# Side-chain replacements in a minibinder for 7,8-dihydroneopterin aldolase

The target was 7,8-dihydroneopterin aldolase from Actinomycetota.

Target sequence: MTIELKSLVLFGHHGYLEEERRLGQRFLVDLWVDVDDDATSSDDIDETVDYRHLAGLVREVFAGPERLLLEGLAGEVVDRILERFAAVERVRVRVRKPDVVLDPPVEHAAVIVERARTA

Starting binder sequence: PTEDEALAKYRALLEALYLGSLREIEALLAEERRLGGTPEVAAEVARLIKEVNRRRSRAAKRLVLQIRRALQ

A model of the two together, with the target as the first chain:
Amino acid sequence: MTIELKSLVLFGHHGYLEEERRLGQRFLVDLWVDVDDDATSSDDIDETVDYRHLAGLVREVFAGPERLLLEGLAGEVVDRILERFAAVERVRVRVRKPDVVLDPPVEHAAVIVERARTA
Amino acid sequence: PTEDEALAKYRALLEALYLGSLREIEALLAEERRLGGTPEVAAEVARLIKEVNRRRSRAAKRLVLQIRRALQ
Repeated sequence: MTIELKSLVLFGHHGYLEEERRLGQRFLVDLWVDVDDDATSSDDIDETVDYRHLAGLVREVFAGPERLLLEGLAGEVVDRILERFAAVERVRVRVRKPDVVLDPPVEHAAVIVERARTA
Repeated sequence: PTEDEALAKYRALLEALYLGSLREIEALLAEERRLGGTPEVAAEVARLIKEVNRRRSRAAKRLVLQIRRALQ
């Protein structure tokens, strides 16, 4: 089973440029989490992996220490999901900067990180 | 106005854009629930949320360019 969060909207002061850290900007997070159904055979919704728990975790990462690089944020999300939810087998995250201004112009800048649980 | 005062003003504007986008998205999701959350309604709400994010991105980029010009 794959759980998807699409375009979770966050605000943070992460970025390589000083102006990004002083001003802040929006981030859009896309998340795909593969859950092992055999390992999660519980009817208790409080014990299962669901999108509310995943959204809360992403929010915690973005409210945490300021990061210079998007891959640091993406890596932290992936690592925390794998650490917190034993039933998760694979995590893919895309962190987008939709408001970034580059020359030549871009719609957004993004990093995609994917990790599988190791045996 | 000093550079610090100008920066604080622009920071507040960027945060206001963010908070405004959240309110719009929350309102769309609430309307989806009120209308029963059918596949047709969910698809239209998803489309409208994309439009909110796109519109707010354009506004934010304009502010960043204004900030850069003001601090040149």

All structures and effects on binding described here were predicted by computation rather than measured.

## 1. K61I

The K61I mutant was predicted to associate with the target far less readily than the starting design, which remained the running best. On binder helix 2, K61 had rested against target D99 and V101 and hydrogen-bonded to the backbone of V106 and E107. With isoleucine, no reliable binding arrangement emerged, probably because this short, branched side chain lacks lysine's reach and amino group.

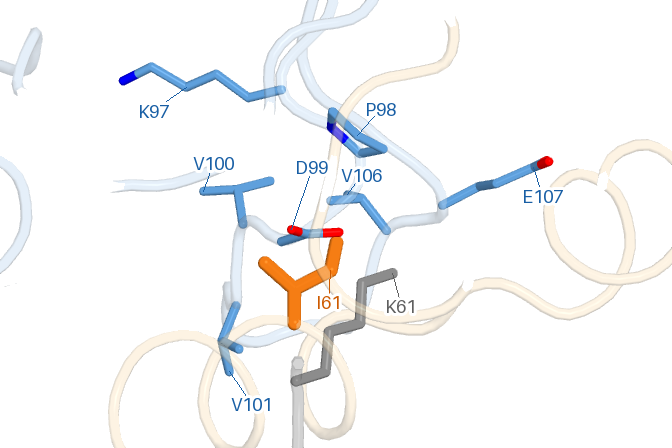
K61I overlaid on the earlier pose, with the old side chain gray, the new one orange, and target residues, including D99, V101, V106 and E107, blue. Dashes in these pictures mark polar contacts in a single prediction; the discussion ignores those that don't recur across predictions.

## 2. E15A

Of the running best and the E15A mutant, the better predicted binder was by far the running best. E15, on binder helix 1, had lain against target F11, and the mutant could not be placed with confidence. Glutamate's methylene groups may have covered part of the ring that alanine could not reach.

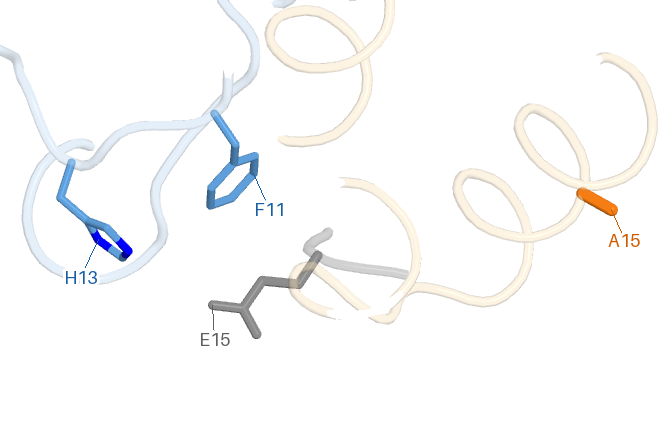
E15A superimposed on the earlier pose, beside target F11 and H13.

## 3. L7Y

For the binder carrying L7Y, predicted association was strongly favored over the running best. On binder helix 1, tyrosine kept leucine's contacts with target R22 and L23 and extended to E19, against which binder R68 now also packed. The larger ring plausibly covered more of this target helix. L7Y was carried forward.

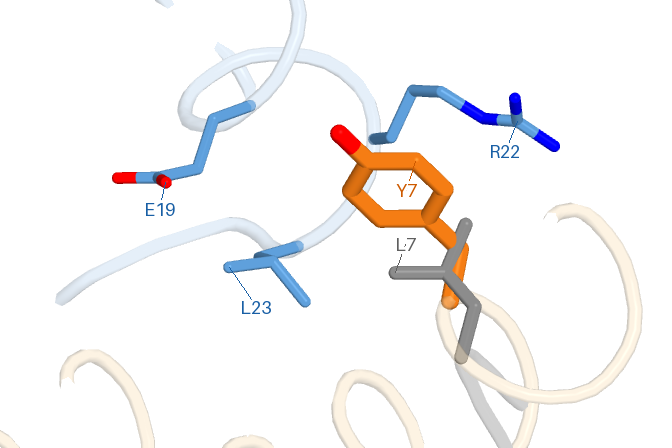
L7Y with target E19, R22 and L23.

## 4. Y18H

Y18H was predicted to make a much poorer binder than the running best. From binder helix 1, Y18 had spanned the target strand residues V9, L10, F11 and R26. Histidine left the binder's position uncertain, suggesting that a smaller, more polar ring served this largely hydrophobic patch poorly.

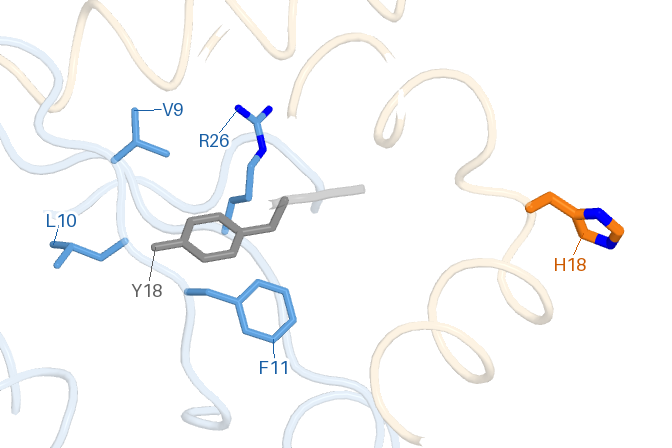
Y18H laid onto the earlier pose, with target V9, L10, F11 and R26.

## 5. A60K

The A60K replacement sharply reduced predicted binding relative to the running best. A60, on binder helix 2, had sat against target D99. Although lysine might have paired with that acid, no dependable complex was obtained. The site probably had too little room for a long side chain.

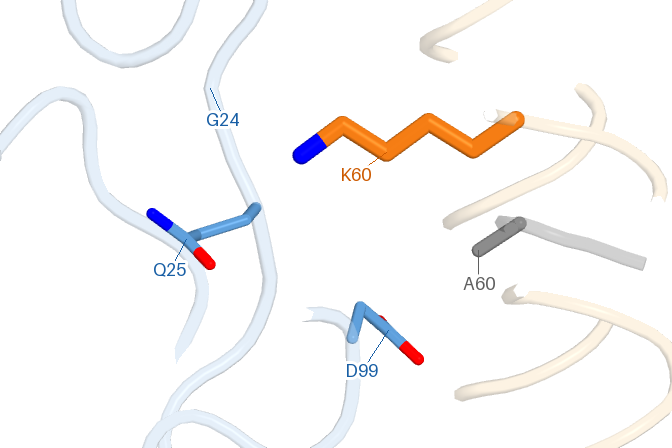
A60K near target G24, Q25 and D99.

## 6. E15Y

The modelled interaction of the E15Y mutant lost much of its strength against the running best. An aromatic ring on binder helix 1 might have stacked on target F11, which glutamate had contacted, but the mutant found no convincing placement. Taken with E15A, this suggested a need for both length and flexibility.

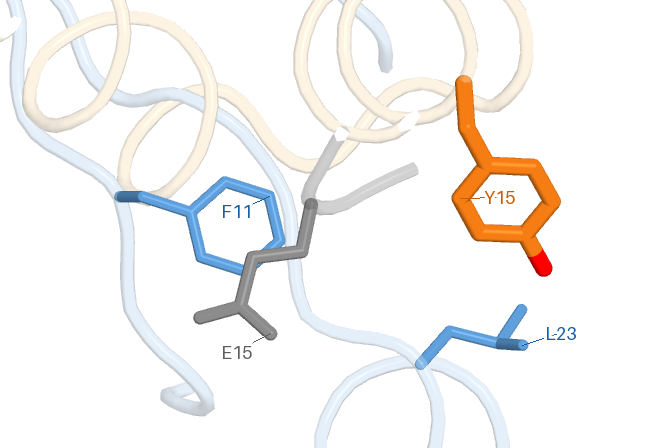
E15Y overlaid on the earlier pose, near target F11 and L23.

## 7. I67F

The I67F mutant was predicted to associate more readily than the running best. On binder helix 2, isoleucine had touched only target L23, whereas phenylalanine also reached E19. This broader coverage apparently outweighed the loss of contact between binder L22 and target V9. I67F joined L7Y in the running best.

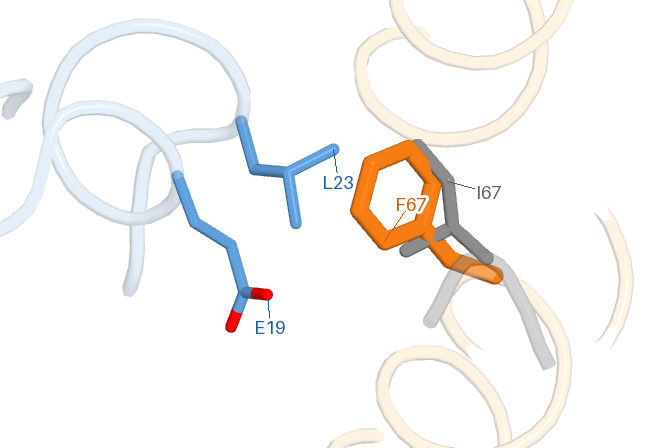
I67F beside target E19 and L23.

## 8. F67A

Between the running best and the F67A mutant, the prediction favored the running best. Alanine at this binder position still met target L23 but fell short of E19. The result supported the inference that the ring's reach was useful, and F67 was retained.

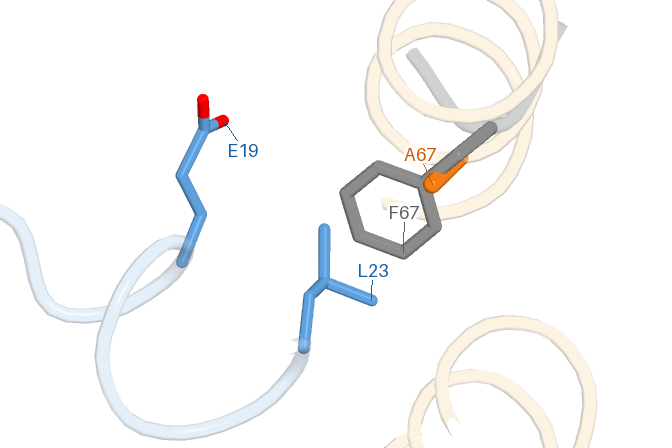
F67A beside target E19 and L23.

## 9. R56D

With R56D, computed association was heavily disfavored relative to the running best. R56, on binder helix 2, had only grazed target R26, yet the mutant had no well-defined binding mode. So slight a contact did not explain the loss, although reversing a charge near target E107 may have introduced repulsion.

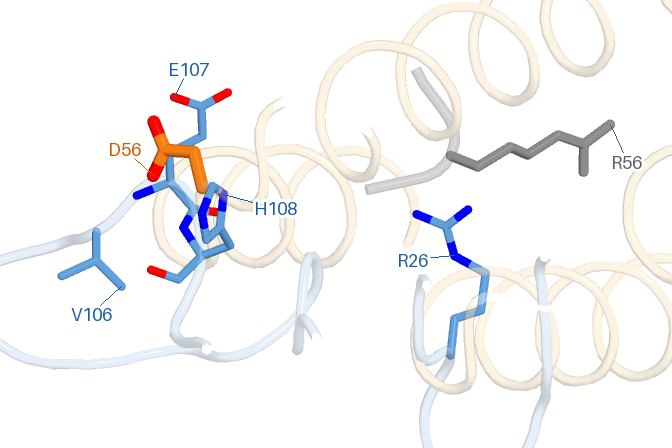
R56D superimposed on the earlier pose, with target R26, V106, E107 and H108.

## 10. R68M

R68M gave a poorer predicted binder than the running best. On binder helix 2, R68 had formed a salt bridge with target E19, packed against V101 and hydrogen-bonded to its backbone. Methionine, uncharged and without a side-chain donor, held no lasting contact, which probably accounted for the decline. Binder F67 also lost target E19, while binder L22 regained target V9.

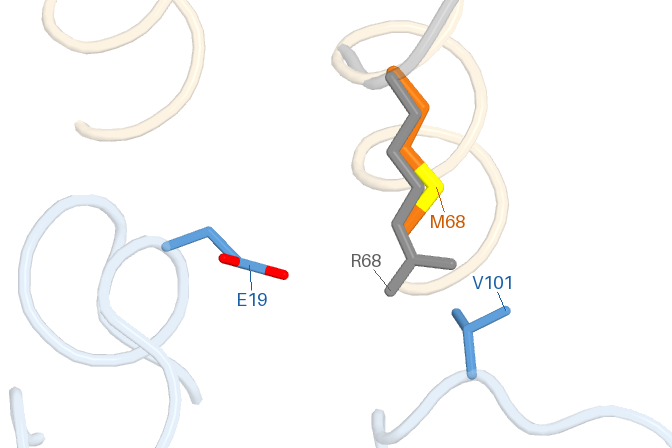
R68M with target E19 and V101.

## 11. S57H

The S57H replacement greatly reduced computed binding compared with the running best. Serine, on binder helix 2, had hydrogen-bonded to target D99 and the backbone of P98. Histidine kept a bond to D99 but merely leaned on P98. Binder L14 and E15 also lost target F11, and binder N53 lost a hydrogen bond to target R26, as though the bulkier ring disturbed the fit of both helices.

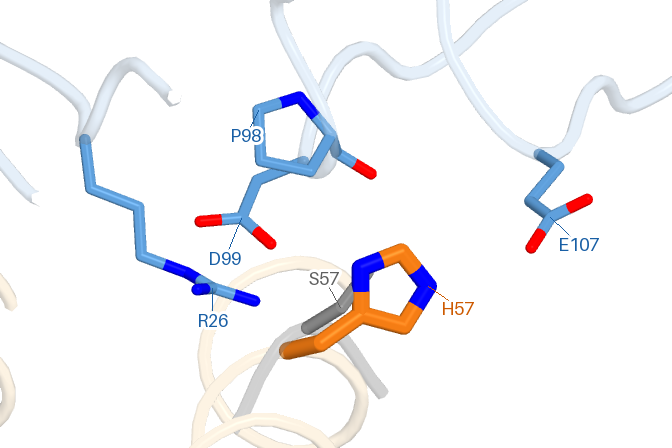
S57H among target R26, P98, D99 and E107.

## 12. L17N

The predicted interaction of the L17N mutant gained strength over the running best. Neither leucine nor asparagine at this site on binder helix 1 made sustained contact with the target. Binder L22 recovered its contact with target V9, so the effect may have been indirect, but the contacts offered no clear mechanism. L17N was carried forward with L7Y and I67F.

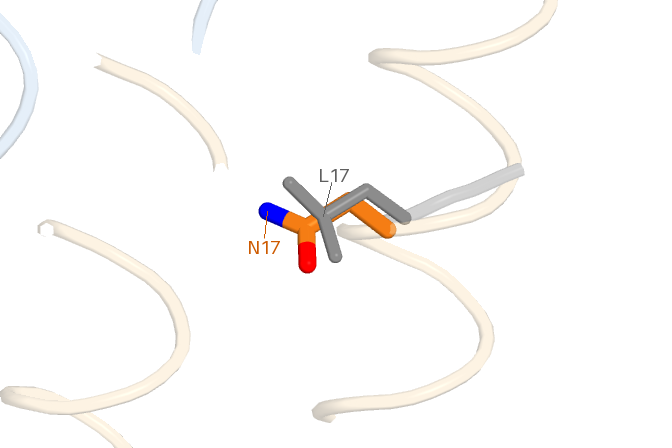
L17N, with no target residue near enough to be drawn.

## 13. E15K

The E15K mutant was predicted to associate about as readily as the running best, which kept E15. Lysine on binder helix 1 lay against target F11, as glutamate had. Because charge reversal was tolerated where alanine and tyrosine were not, a long, flexible side chain seemed to matter more than the sign of its charge.

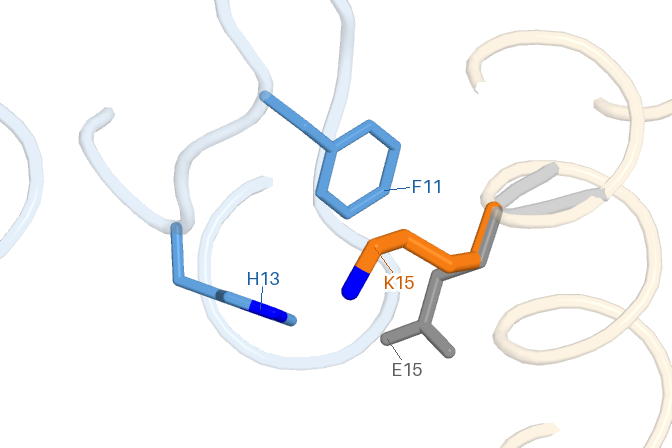
E15K next to target F11 and H13.

## 14. K61E

Of the running best and the K61E mutant, the running best was much the better binder in the prediction. Glutamate kept none of lysine's contacts with target D99, V101 and the V106 backbone. The binder shifted, and its L65 and R68 no longer packed against target V101. Repulsion from target D99 may have contributed, but neutral isoleucine had also fared badly, pointing to the loss of lysine itself.

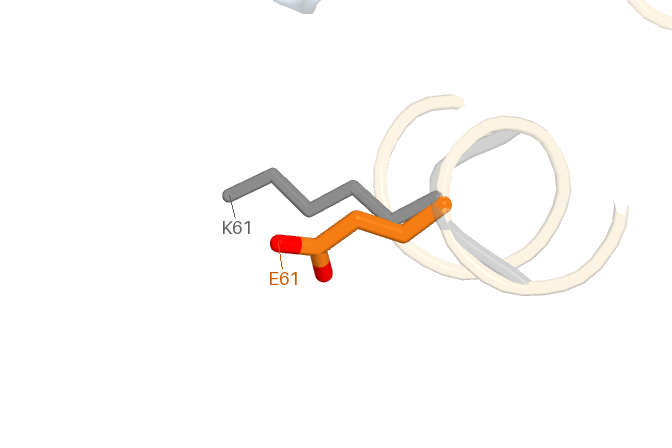
K61E, with the old binder laid onto the new pose and no target residue close enough to show.

## 15. N53Y

For the binder carrying N53Y, modelled association was disfavored relative to the running best. N53, on binder helix 2, had engaged target R26 through backbone and side-chain hydrogen bonds. Tyrosine only brushed target S7, V9 and R26, and binder L22 lost target V9. Loose contact by a large ring was apparently a poor exchange for hydrogen bonding.

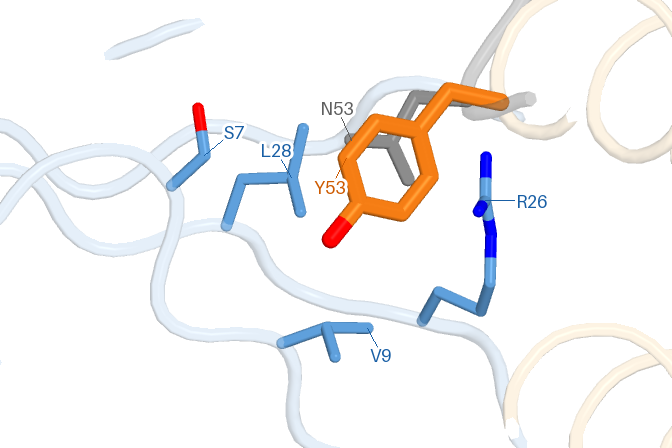
N53Y with target S7, V9, R26 and L28.

## 16. Y18E

The computed interaction of the Y18E mutant was far weaker than that of the running best. Binder Y18 had covered target V9, L10, F11 and R26, and with glutamate no trustworthy pose remained, despite the possibility of pairing with R26. As with histidine, the likely cause was the loss of a broad packing surface.

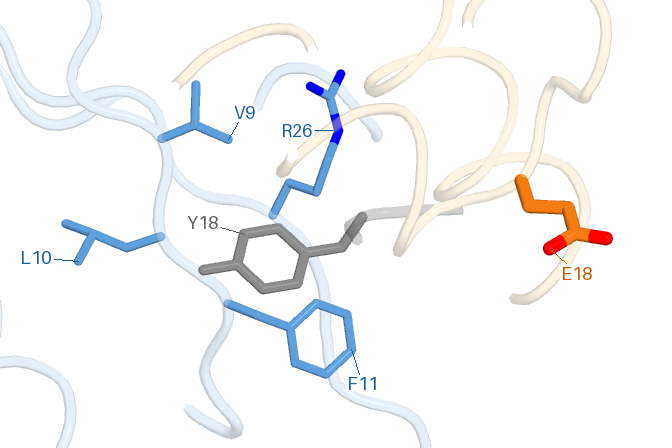
Y18E overlaid on the earlier pose, with target V9, L10, F11 and R26.

## The overall best design

The best design carried L7Y, L17N and I67F and was predicted to bind far better than the start, with a confidently modelled interface.

Final sequence: PTEDEAYAKYRALLEANYLGSLREIEALLAEERRLGGTPEVAAEVARLIKEVNRRRSRAAKRLVLQFRRALQ

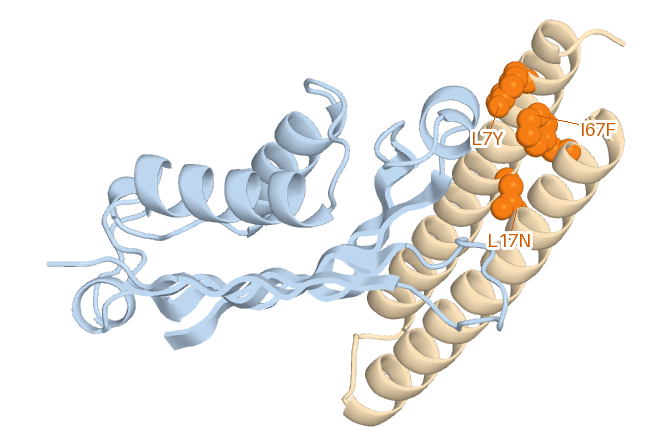
The final complex, with the target pale blue, the binder pale orange and side chains that differ from the start as orange spheres.

## What the predictions favored

Against the target helix bearing E19, R22 and L23, the predictions favored aromatic rings at binder positions 7 and 67, with arginine at 68 to pair with E19. Binder D4 also formed a salt bridge with target R22 in the final model, but was never varied.

Along the target strands, they favored tyrosine at binder position 18, a long, flexible side chain of either charge at 15, and asparagine at 53 to hydrogen-bond with target R26. Facing the target loop residues from P98 to E107, they favored serine at binder position 57, alanine at 60 and lysine at 61. Binder N17 and R56 were preferred for less clear reasons.

The replacements to avoid, by these predictions, were added bulk at binder positions 53, 57 and 60, smaller side chains at 18 and 67, alanine or tyrosine at 15, and removal of the basic residues at 56, 61 and 68.